# Design review: a minibinder against a DUF5615 family PIN-like protein

The target is a DUF5615 family PIN-like protein from Alphaproteobacteria.

Target sequence: MRLLLDENLPPRAARSLQALFEEHEIVALRHKFGRPGISDKEWIEALGGEGRWSVLTADRRIGRNAIEREAFLRNNLVGFVLAPSLRKRPLHQQIARLLYIWPDIVGQSELVSRGLFEISERGRMKQI

Starting binder sequence: LERLRRVIRRGIEAVRRARTREQRRRRRLRVLEDVFELLIASGFAADNFEFFKGAYKELRKLM

Modelled complex:
């Protein structure tokens, strides 16, 4: 699995997940592109050009904004969005939910070519 | 390190004693929450993180 953590998640989270799951490629957006002002359009299209990328984000616009949603899906990305109630929790609780459902995250990234999924504070995933 | 070992041990026992799927789910989440709280508080000290990496592989088998 190739997973990008967007700018709303700390780079430490990406490093921790990468160290834990050495068989996957897990990277923070800031580290992959090296420029803090990169637009959403730019990095979405760059990942689309590379192919087979998934994105973990706290940015609900991807699920709620038709322009953002369409750009994501058109570029064949698999998106995992933190629900508002989970995003409000401390970082260690967010990471715990990610680790709890990690097999489902990997499974969706391998099963679908594109899609959007929401991760809840209860540690559950659903397509959105 | 001793705290992390205790949290993991207690958490595994609590998961094994769970009587329902929902109770088991909550207890698994609680173990992970407690572990990462300690890891963050310690600044991801290398000894703690390496111990967790080994323990997590075992925890995944129980999940």
């Amino acid at each position: 699995m190739r997973l990008l953590l967007d700018e709303n998640l700390p780079p430490r989270a990406a490093r921790s997940l990468q160290a834990l799951f050495e068989e996957h490629e897990i990277v923070a957006l800031r580290h992959k592109f090296g420029r803090p002002g990169i637009s959403d359009k730019e990095w979405i299209e760059a990942l689309g050009g590379e192919g087979r990328w998934s994105v973990l984000t706290a940015d609900r616009r991807i699920g709620r904004n038709a322009i953002e949603r369409e750009a994501f899906l058109r570029n064949n990305l698999v998106g995992f969005v933190l629900a508002p109630s989970l995003r409000k929790r401390p970082l260690h609780q967010q990471i715990a939910r990610l680790l709890y459902i990690w097999p489902d995250i990997v499974g969706q990234s391998e099963l679908v070519s594109r899609g959007l999924f929401e991760i809840s504070e209860r540690g559950r995933m659903k397509q959105i | 390190l001793e705290r992390l070992r205790r949290v993991i041990r207690r958490g595994i026992e609590a998961v094994r004693r769970a009587r329902t799927r929902e109770q088991r789910r909550r207890r698994r989440l609680r173990v992970l929450e407690d572990v990462f709280e300690l890891l963050i508080a310690s600044g991801f000290a290398a000894d703690n993180f390496e111990f967790f990496k080994g323990a997590y592989k075992e925890l995944r088998k129980l999940m």

All structures and binding effects described here are computed predictions rather than measurements.

## 1. Phe52Ile

The predicted binding change for Phe52Ile is negligible, so the starting design remains the template, the best design so far and the basis of each variant. In binder helix 3, Phe52 rests against target Leu20 and Leu99, whereas isoleucine reaches only Leu20. Binder Phe36 picks up a contact with that leucine as binder Tyr56 loses one, suggesting that this hydrophobic patch can repack around a smaller side chain.

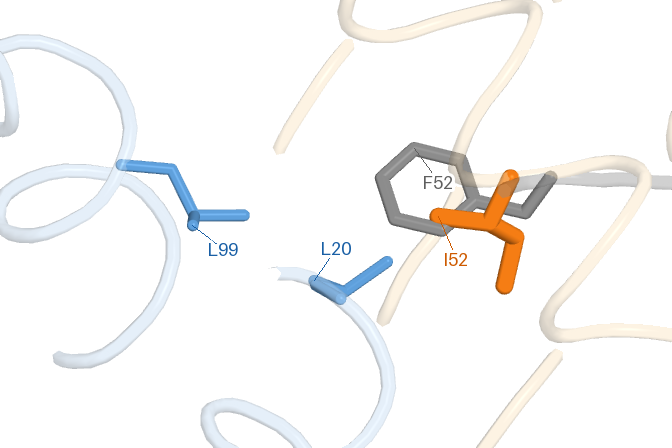
Phe52Ile beside target Leu20 and Leu99, with the old side chain in gray, the new one in orange and target residues in blue. Throughout, dashed lines are the polar contacts of just the one model drawn; some don't hold up in repeat predictions, and the text doesn't count them.

## 2. Lys53Tyr

With Lys53Tyr in place, the binder is predicted to fall far short of the template. Lys53, in helix 3, lies against target Leu20 and forms a salt bridge with target Glu22. The variant cannot be placed reliably on the target, so its contacts cannot show whether the lost charge or the bulky ring is responsible.

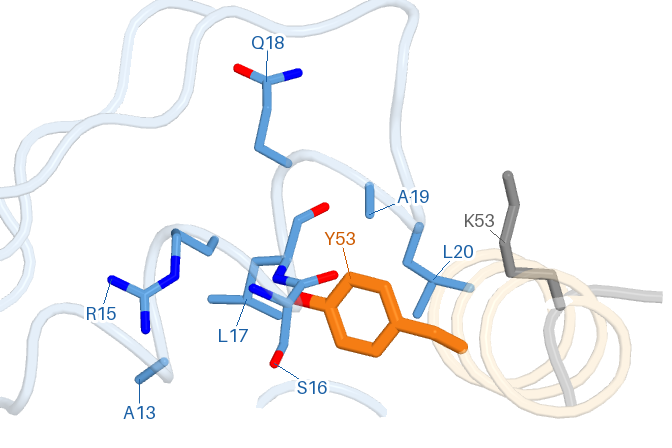
Lys53Tyr, overlaid on the template's pose, near target Ser16, Ala19 and Leu20.

## 3. Phe36Arg

Introducing Phe36Arg sharply decreases the binder's predicted affinity. Phe36 projects from helix 2 onto target His92, Ile95 and Leu99. No trustworthy binding arrangement emerges with arginine, plausibly because a charged group is costly to bury against this largely nonpolar surface.

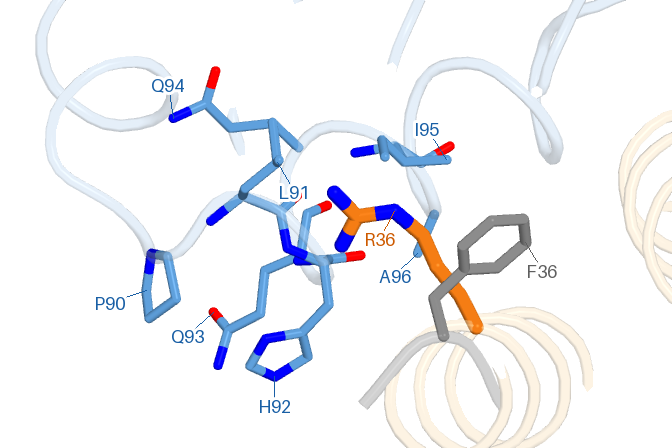
Phe36Arg, overlaid on the template's pose, near target His92, Ile95 and Ala96.

## 4. Arg60Trp

For Arg60Trp, the computed change in binding is a decrease. Arg60, in helix 3, has no persistent target contact in this template, while tryptophan leans on target Pro103. The added contact does not explain the decline, though placing a large hydrophobic ring at a possibly exposed site may cost more than it returns.

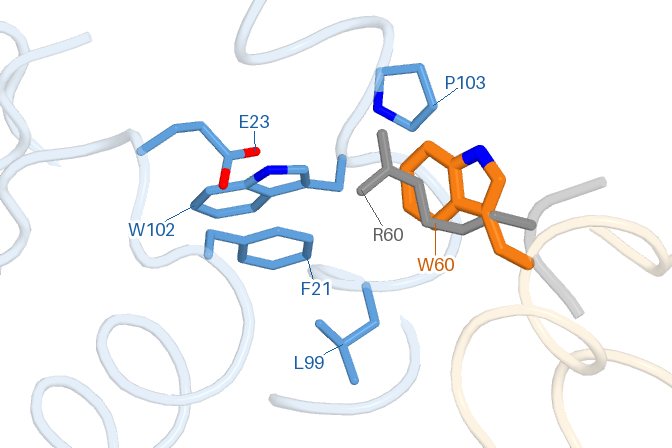
Arg60Trp with target Phe21, Leu99, Trp102 and Pro103.

## 5. Leu29Phe

Carrying Leu29Phe, the binder is expected to roughly match the template, and leucine stays. Leu29, in helix 2, contacts target Arg97 and Tyr100. Phenylalanine keeps both and extends to target Arg122 and Gly123, but binder Glu22 loses its salt bridge to target Arg124. The gain and loss may offset each other.

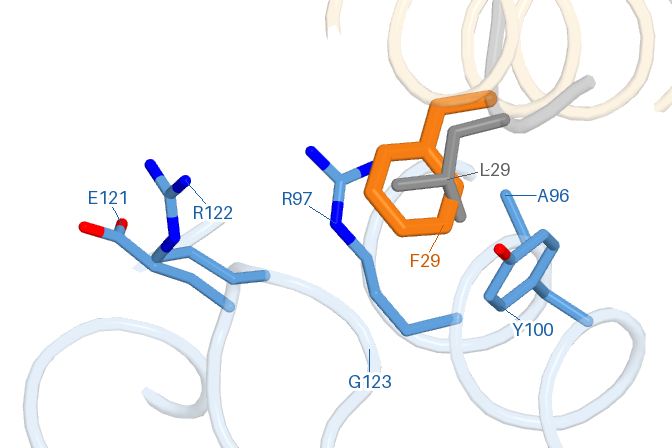
Leu29Phe with target Arg97, Tyr100, Arg122 and Gly123.

## 6. Phe36Val

Introducing Phe36Val greatly increases predicted affinity, and this variant becomes the template. Valine retains phenylalanine's contacts with target His92 and Ile95 but no longer reaches Leu99. Elsewhere, binder Phe44 now meets target Ser16, and binder Arg60 hydrogen-bonds to the backbone of target Tyr100.

A reasonable inference is that the ring crowds the interface and a compact hydrophobic residue lets the binder settle more closely. That also fits the poor result for arginine, which is both large and charged.

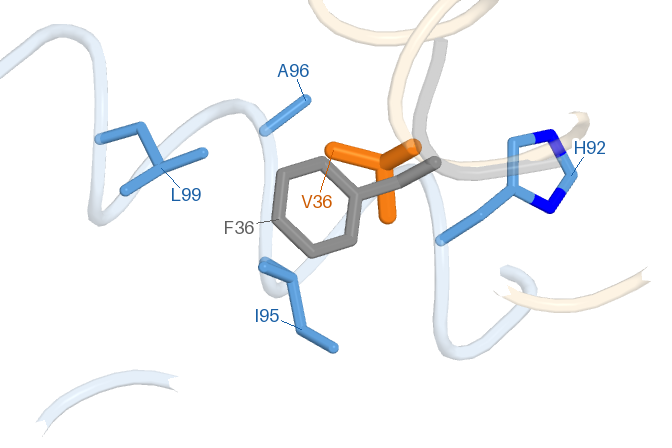
Phe36Val with target His92, Ile95, Ala96 and Leu99.

## 7. Arg28Ile

The modelled effect of Arg28Ile is an increase in binding, and the mutation joins Phe36Val in the template. Both side chains reach from helix 2 to target Tyr100, so the difference probably lies in their chemistry. Isoleucine offers the ring a firm nonpolar surface and removes a positive charge from a helix that faces several target arginines.

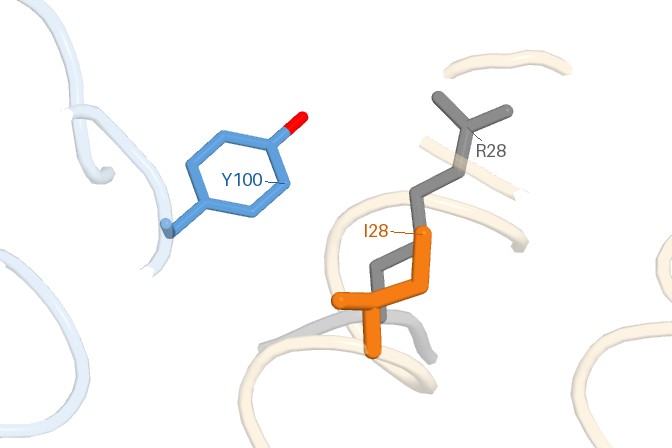
Arg28Ile beside target Tyr100.

## 8. Glu33Tyr

With Glu33Tyr, the binder is predicted to underperform the template by a wide margin. Glu33, in helix 2, sits against target Gln93 and Ala96 and forms a salt bridge with target Arg97. Tyrosine touches all three and hydrogen-bonds to Arg97, but a neutral hydrogen bond appears to be a poor substitute for the charge pair. The bridge between binder Glu22 and target Arg124 also disappears.

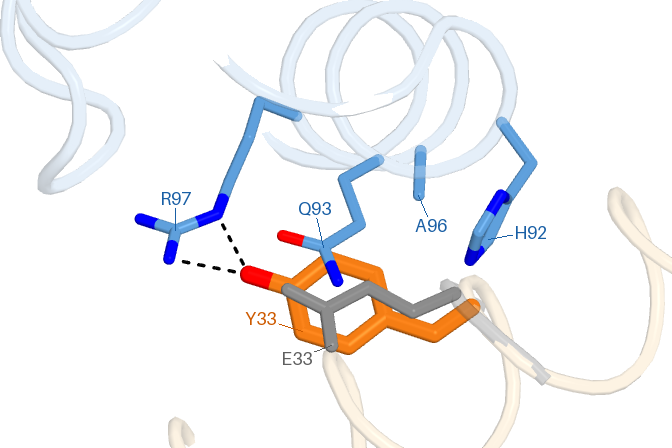
Glu33Tyr with target His92, Gln93, Ala96 and Arg97.

## 9. Leu32Arg

Putting Leu32Arg into the binder greatly lowers its computed affinity. Leu32, in helix 2, nestles among target Ala96, Leu99 and Tyr100, and the arginine variant has no dependable placement on the target. The likely difficulty is a long, charged side chain in a hydrophobic site with no acidic partner.

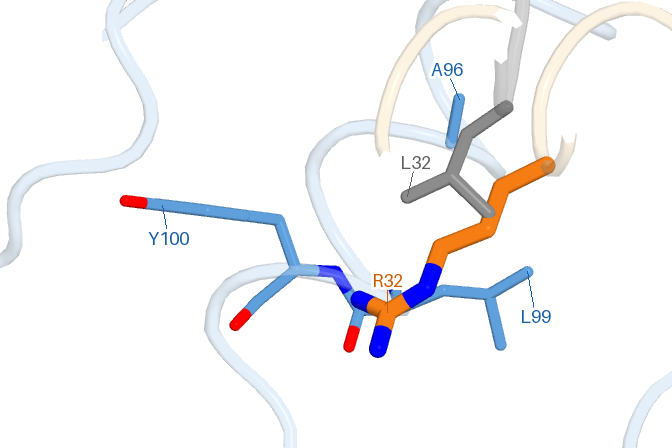
Leu32Arg with target Ala96, Leu99 and Tyr100.

## 10. Glu33Trp

The predicted binding change for Glu33Trp is a large decrease. Tryptophan keeps glutamate's contacts with target Gln93 and Ala96 but gives up the salt bridge to Arg97. Binder Leu29 gains a contact with target Ala96, while binder Glu22 loses its bridge to target Arg124. Binder Arg25 moves away from that like charge but also loses its hydrogen bond to the target Arg122 backbone. As with tyrosine, an aromatic surface seems unable to replace the negative charge.

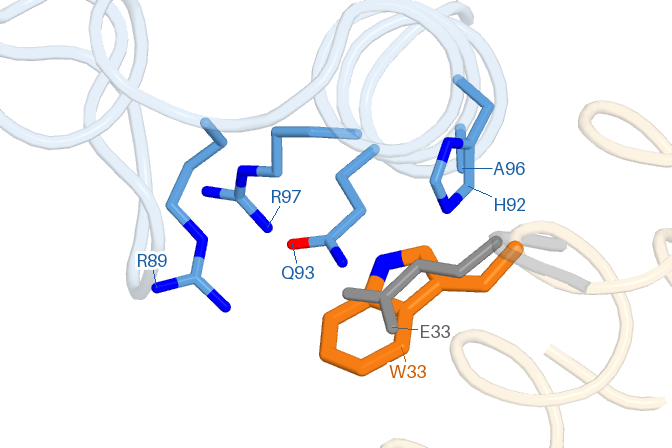
Glu33Trp with target Arg89, His92, Gln93, Ala96 and Arg97.

## 11. Met63Phe

With Met63Phe in place, predicted binding is about level with the template, which keeps methionine. Either side chain at the binder's last position rests on target Tyr100. The ring finds no additional partner, and a chain end may be too mobile to discriminate between the two.

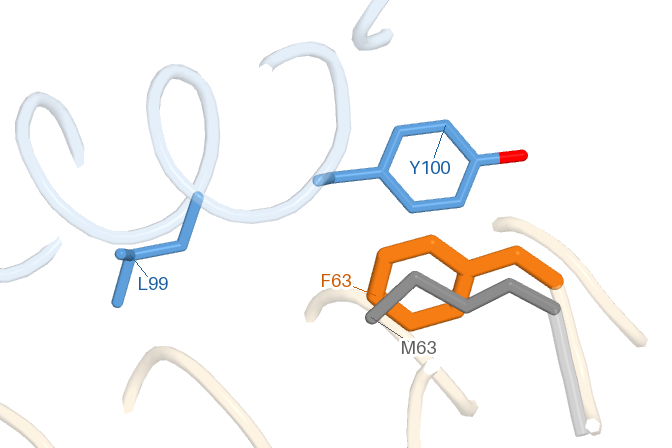
Met63Phe beside target Leu99 and Tyr100.

## 12. Glu33Leu

Introducing Glu33Leu steeply reduces expected affinity. Leucine preserves the contacts with target Gln93 and Ala96, and the only interaction lost is the salt bridge to target Arg97. This is the cleanest comparison at binder position 33: leucine lacks the bulk of tyrosine and tryptophan yet also fares far worse, pointing to the missing charge as the shared cause.

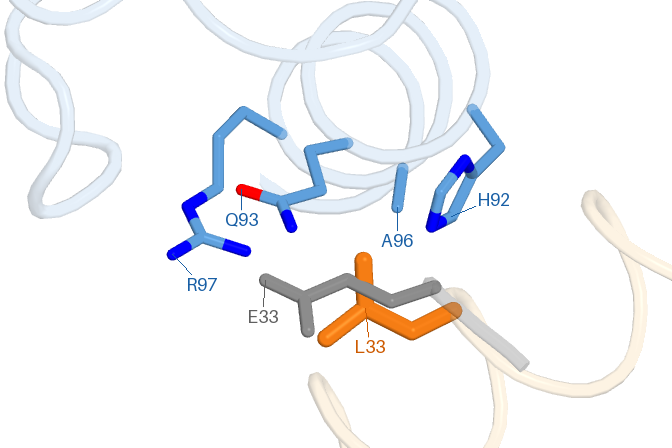
Glu33Leu with target His92, Gln93, Ala96 and Arg97.

## 13. Leu29Gln

For Leu29Gln, the modelled change in binding is a decrease. Leucine spans target Arg97 and Tyr100, while glutamine touches and hydrogen-bonds to Arg97 but leaves Tyr100. Binder Val36 gains target Ala96, but binder Glu22 loses its bridge to target Arg124, and binder Arg25 its hydrogen bond to the target Arg122 backbone. Since phenylalanine keeps the Tyr100 contact and is tolerated, nonpolar coverage of that ring seems to matter here.

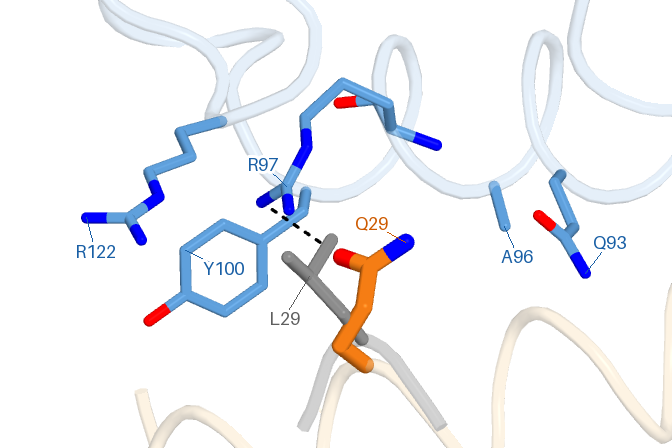
Leu29Gln with target Ala96, Arg97, Tyr100 and Arg122.

## 14. Lys53Leu

With Lys53Leu, the binder is predicted to perform much like the template, and lysine is retained. In this template Lys53 contacts only target Leu20, without the starting design's salt bridge, and leucine does the same. The charge therefore looks dispensable, making size or shape the likelier problem with tyrosine, although that mutation was made in an earlier template.

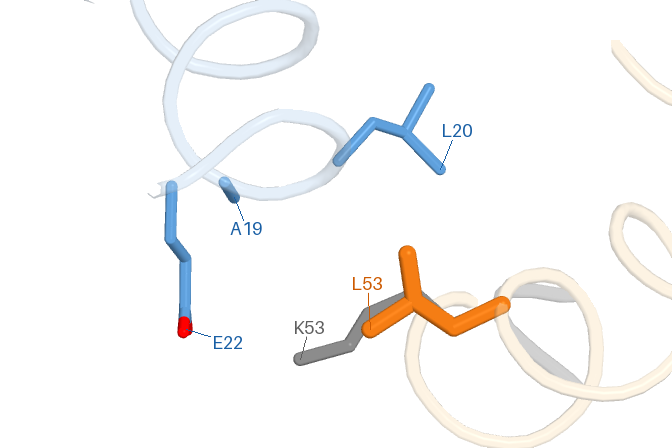
Lys53Leu with target Ala19, Leu20 and Glu22.

## 15. Ile40Met

Introducing Ile40Met leaves computed affinity essentially unchanged, and the mutation is not carried forward. Both residues reach from helix 2 to target Leu91 and His92, so the site appears to accept either a branched or a flexible hydrophobic chain. The charge of binder Arg25 no longer sits close to that of target Arg122, with no evident benefit.

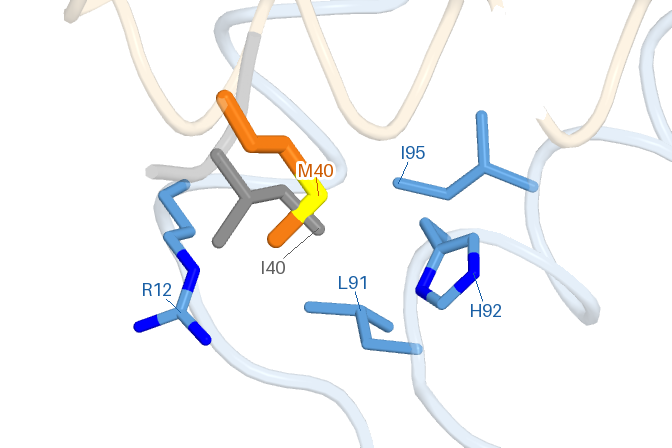
Ile40Met with target Arg12, Leu91, His92 and Ile95.

## 16. Ile28Leu

The expected binding change for Ile28Leu is close to none, so the template keeps isoleucine. Both isomers lie against target Tyr100. Their equivalence suggests that the earlier gain over arginine comes from an uncharged aliphatic side chain rather than a particular branching pattern.

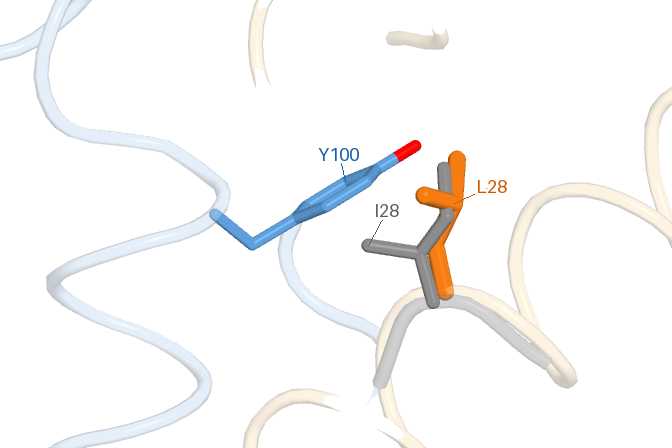
Ile28Leu beside target Tyr100.

## 17. Phe49Val

With Phe49Val in place, the binder is predicted to outperform the template, and the mutation is kept. Phe49, in helix 3, covers target Ser16, Ala19 and Leu20, whereas valine only grazes Ala19. Binder Leu39 now meets target Ser16 and binder Phe44 reaches target Arg15, while binder Ile40 loses target His92. Valine's own contacts do not account for the improvement; removing the ring may let its neighbours approach the target helix.

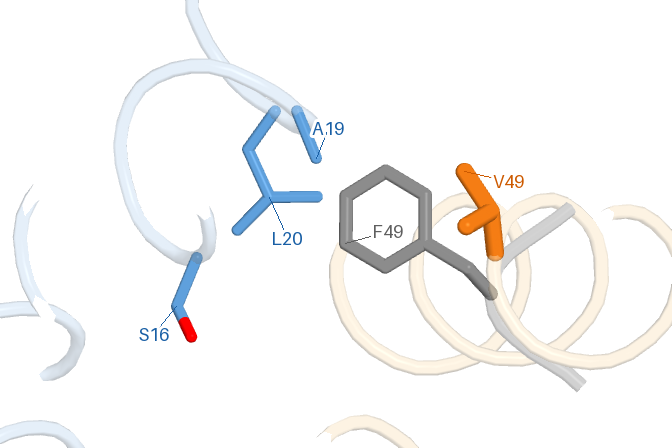
Phe49Val with target Ser16, Ala19 and Leu20.

## The resulting design

The best design overall is Arg28Ile/Phe36Val/Phe49Val. It is predicted to bind far better than the starting design, and its interface is modelled with confidence.

Final binder sequence: LERLRRVIRRGIEAVRRARTREQRRRRILRVLEDVVELLIASGFAADNVEFFKGAYKELRKLM

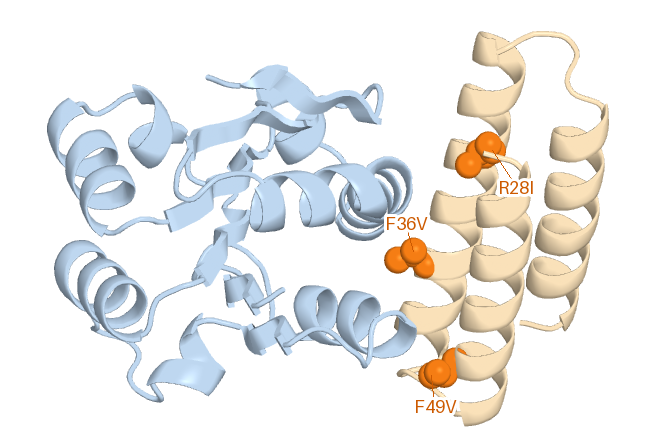
The whole final complex, with the target in pale blue, the binder in pale orange and the Arg28Ile/Phe36Val/Phe49Val side chains as orange spheres.

## What this target wants from a binder

The predictions favor a hydrophobic face on binder helix 2, laid along the target helix from His92 to Tyr100. That means isoleucine or leucine at binder position 28, leucine or phenylalanine at 29, leucine at 32 and a compact valine at 36. Alongside these, they strongly favor glutamate at 33, paired with target Arg97.

In helix 3, binder Phe52 and Tyr56 span target Leu20 and Leu99, and binder Tyr56 and Arg60 hydrogen-bond to the target backbone. The binder's loop residue Phe44 covers target Arg12, Arg15 and Ser16. No variant changes Phe44 or Tyr56, so their value is inferred from contacts alone. Valine is favored over phenylalanine at binder position 49, while 40, 52, 53 and 63 each tolerate a nonpolar alternative without clear gain.

The predictions disfavor arginine at binder positions 32 and 36, loss of the negative charge at 33, glutamine at 29, tyrosine at 53 and tryptophan at 60. Extra bulk is a poor guide on this surface: no added aromatic ring improves predicted binding, whereas trimming those at 36 and 49 to valine does.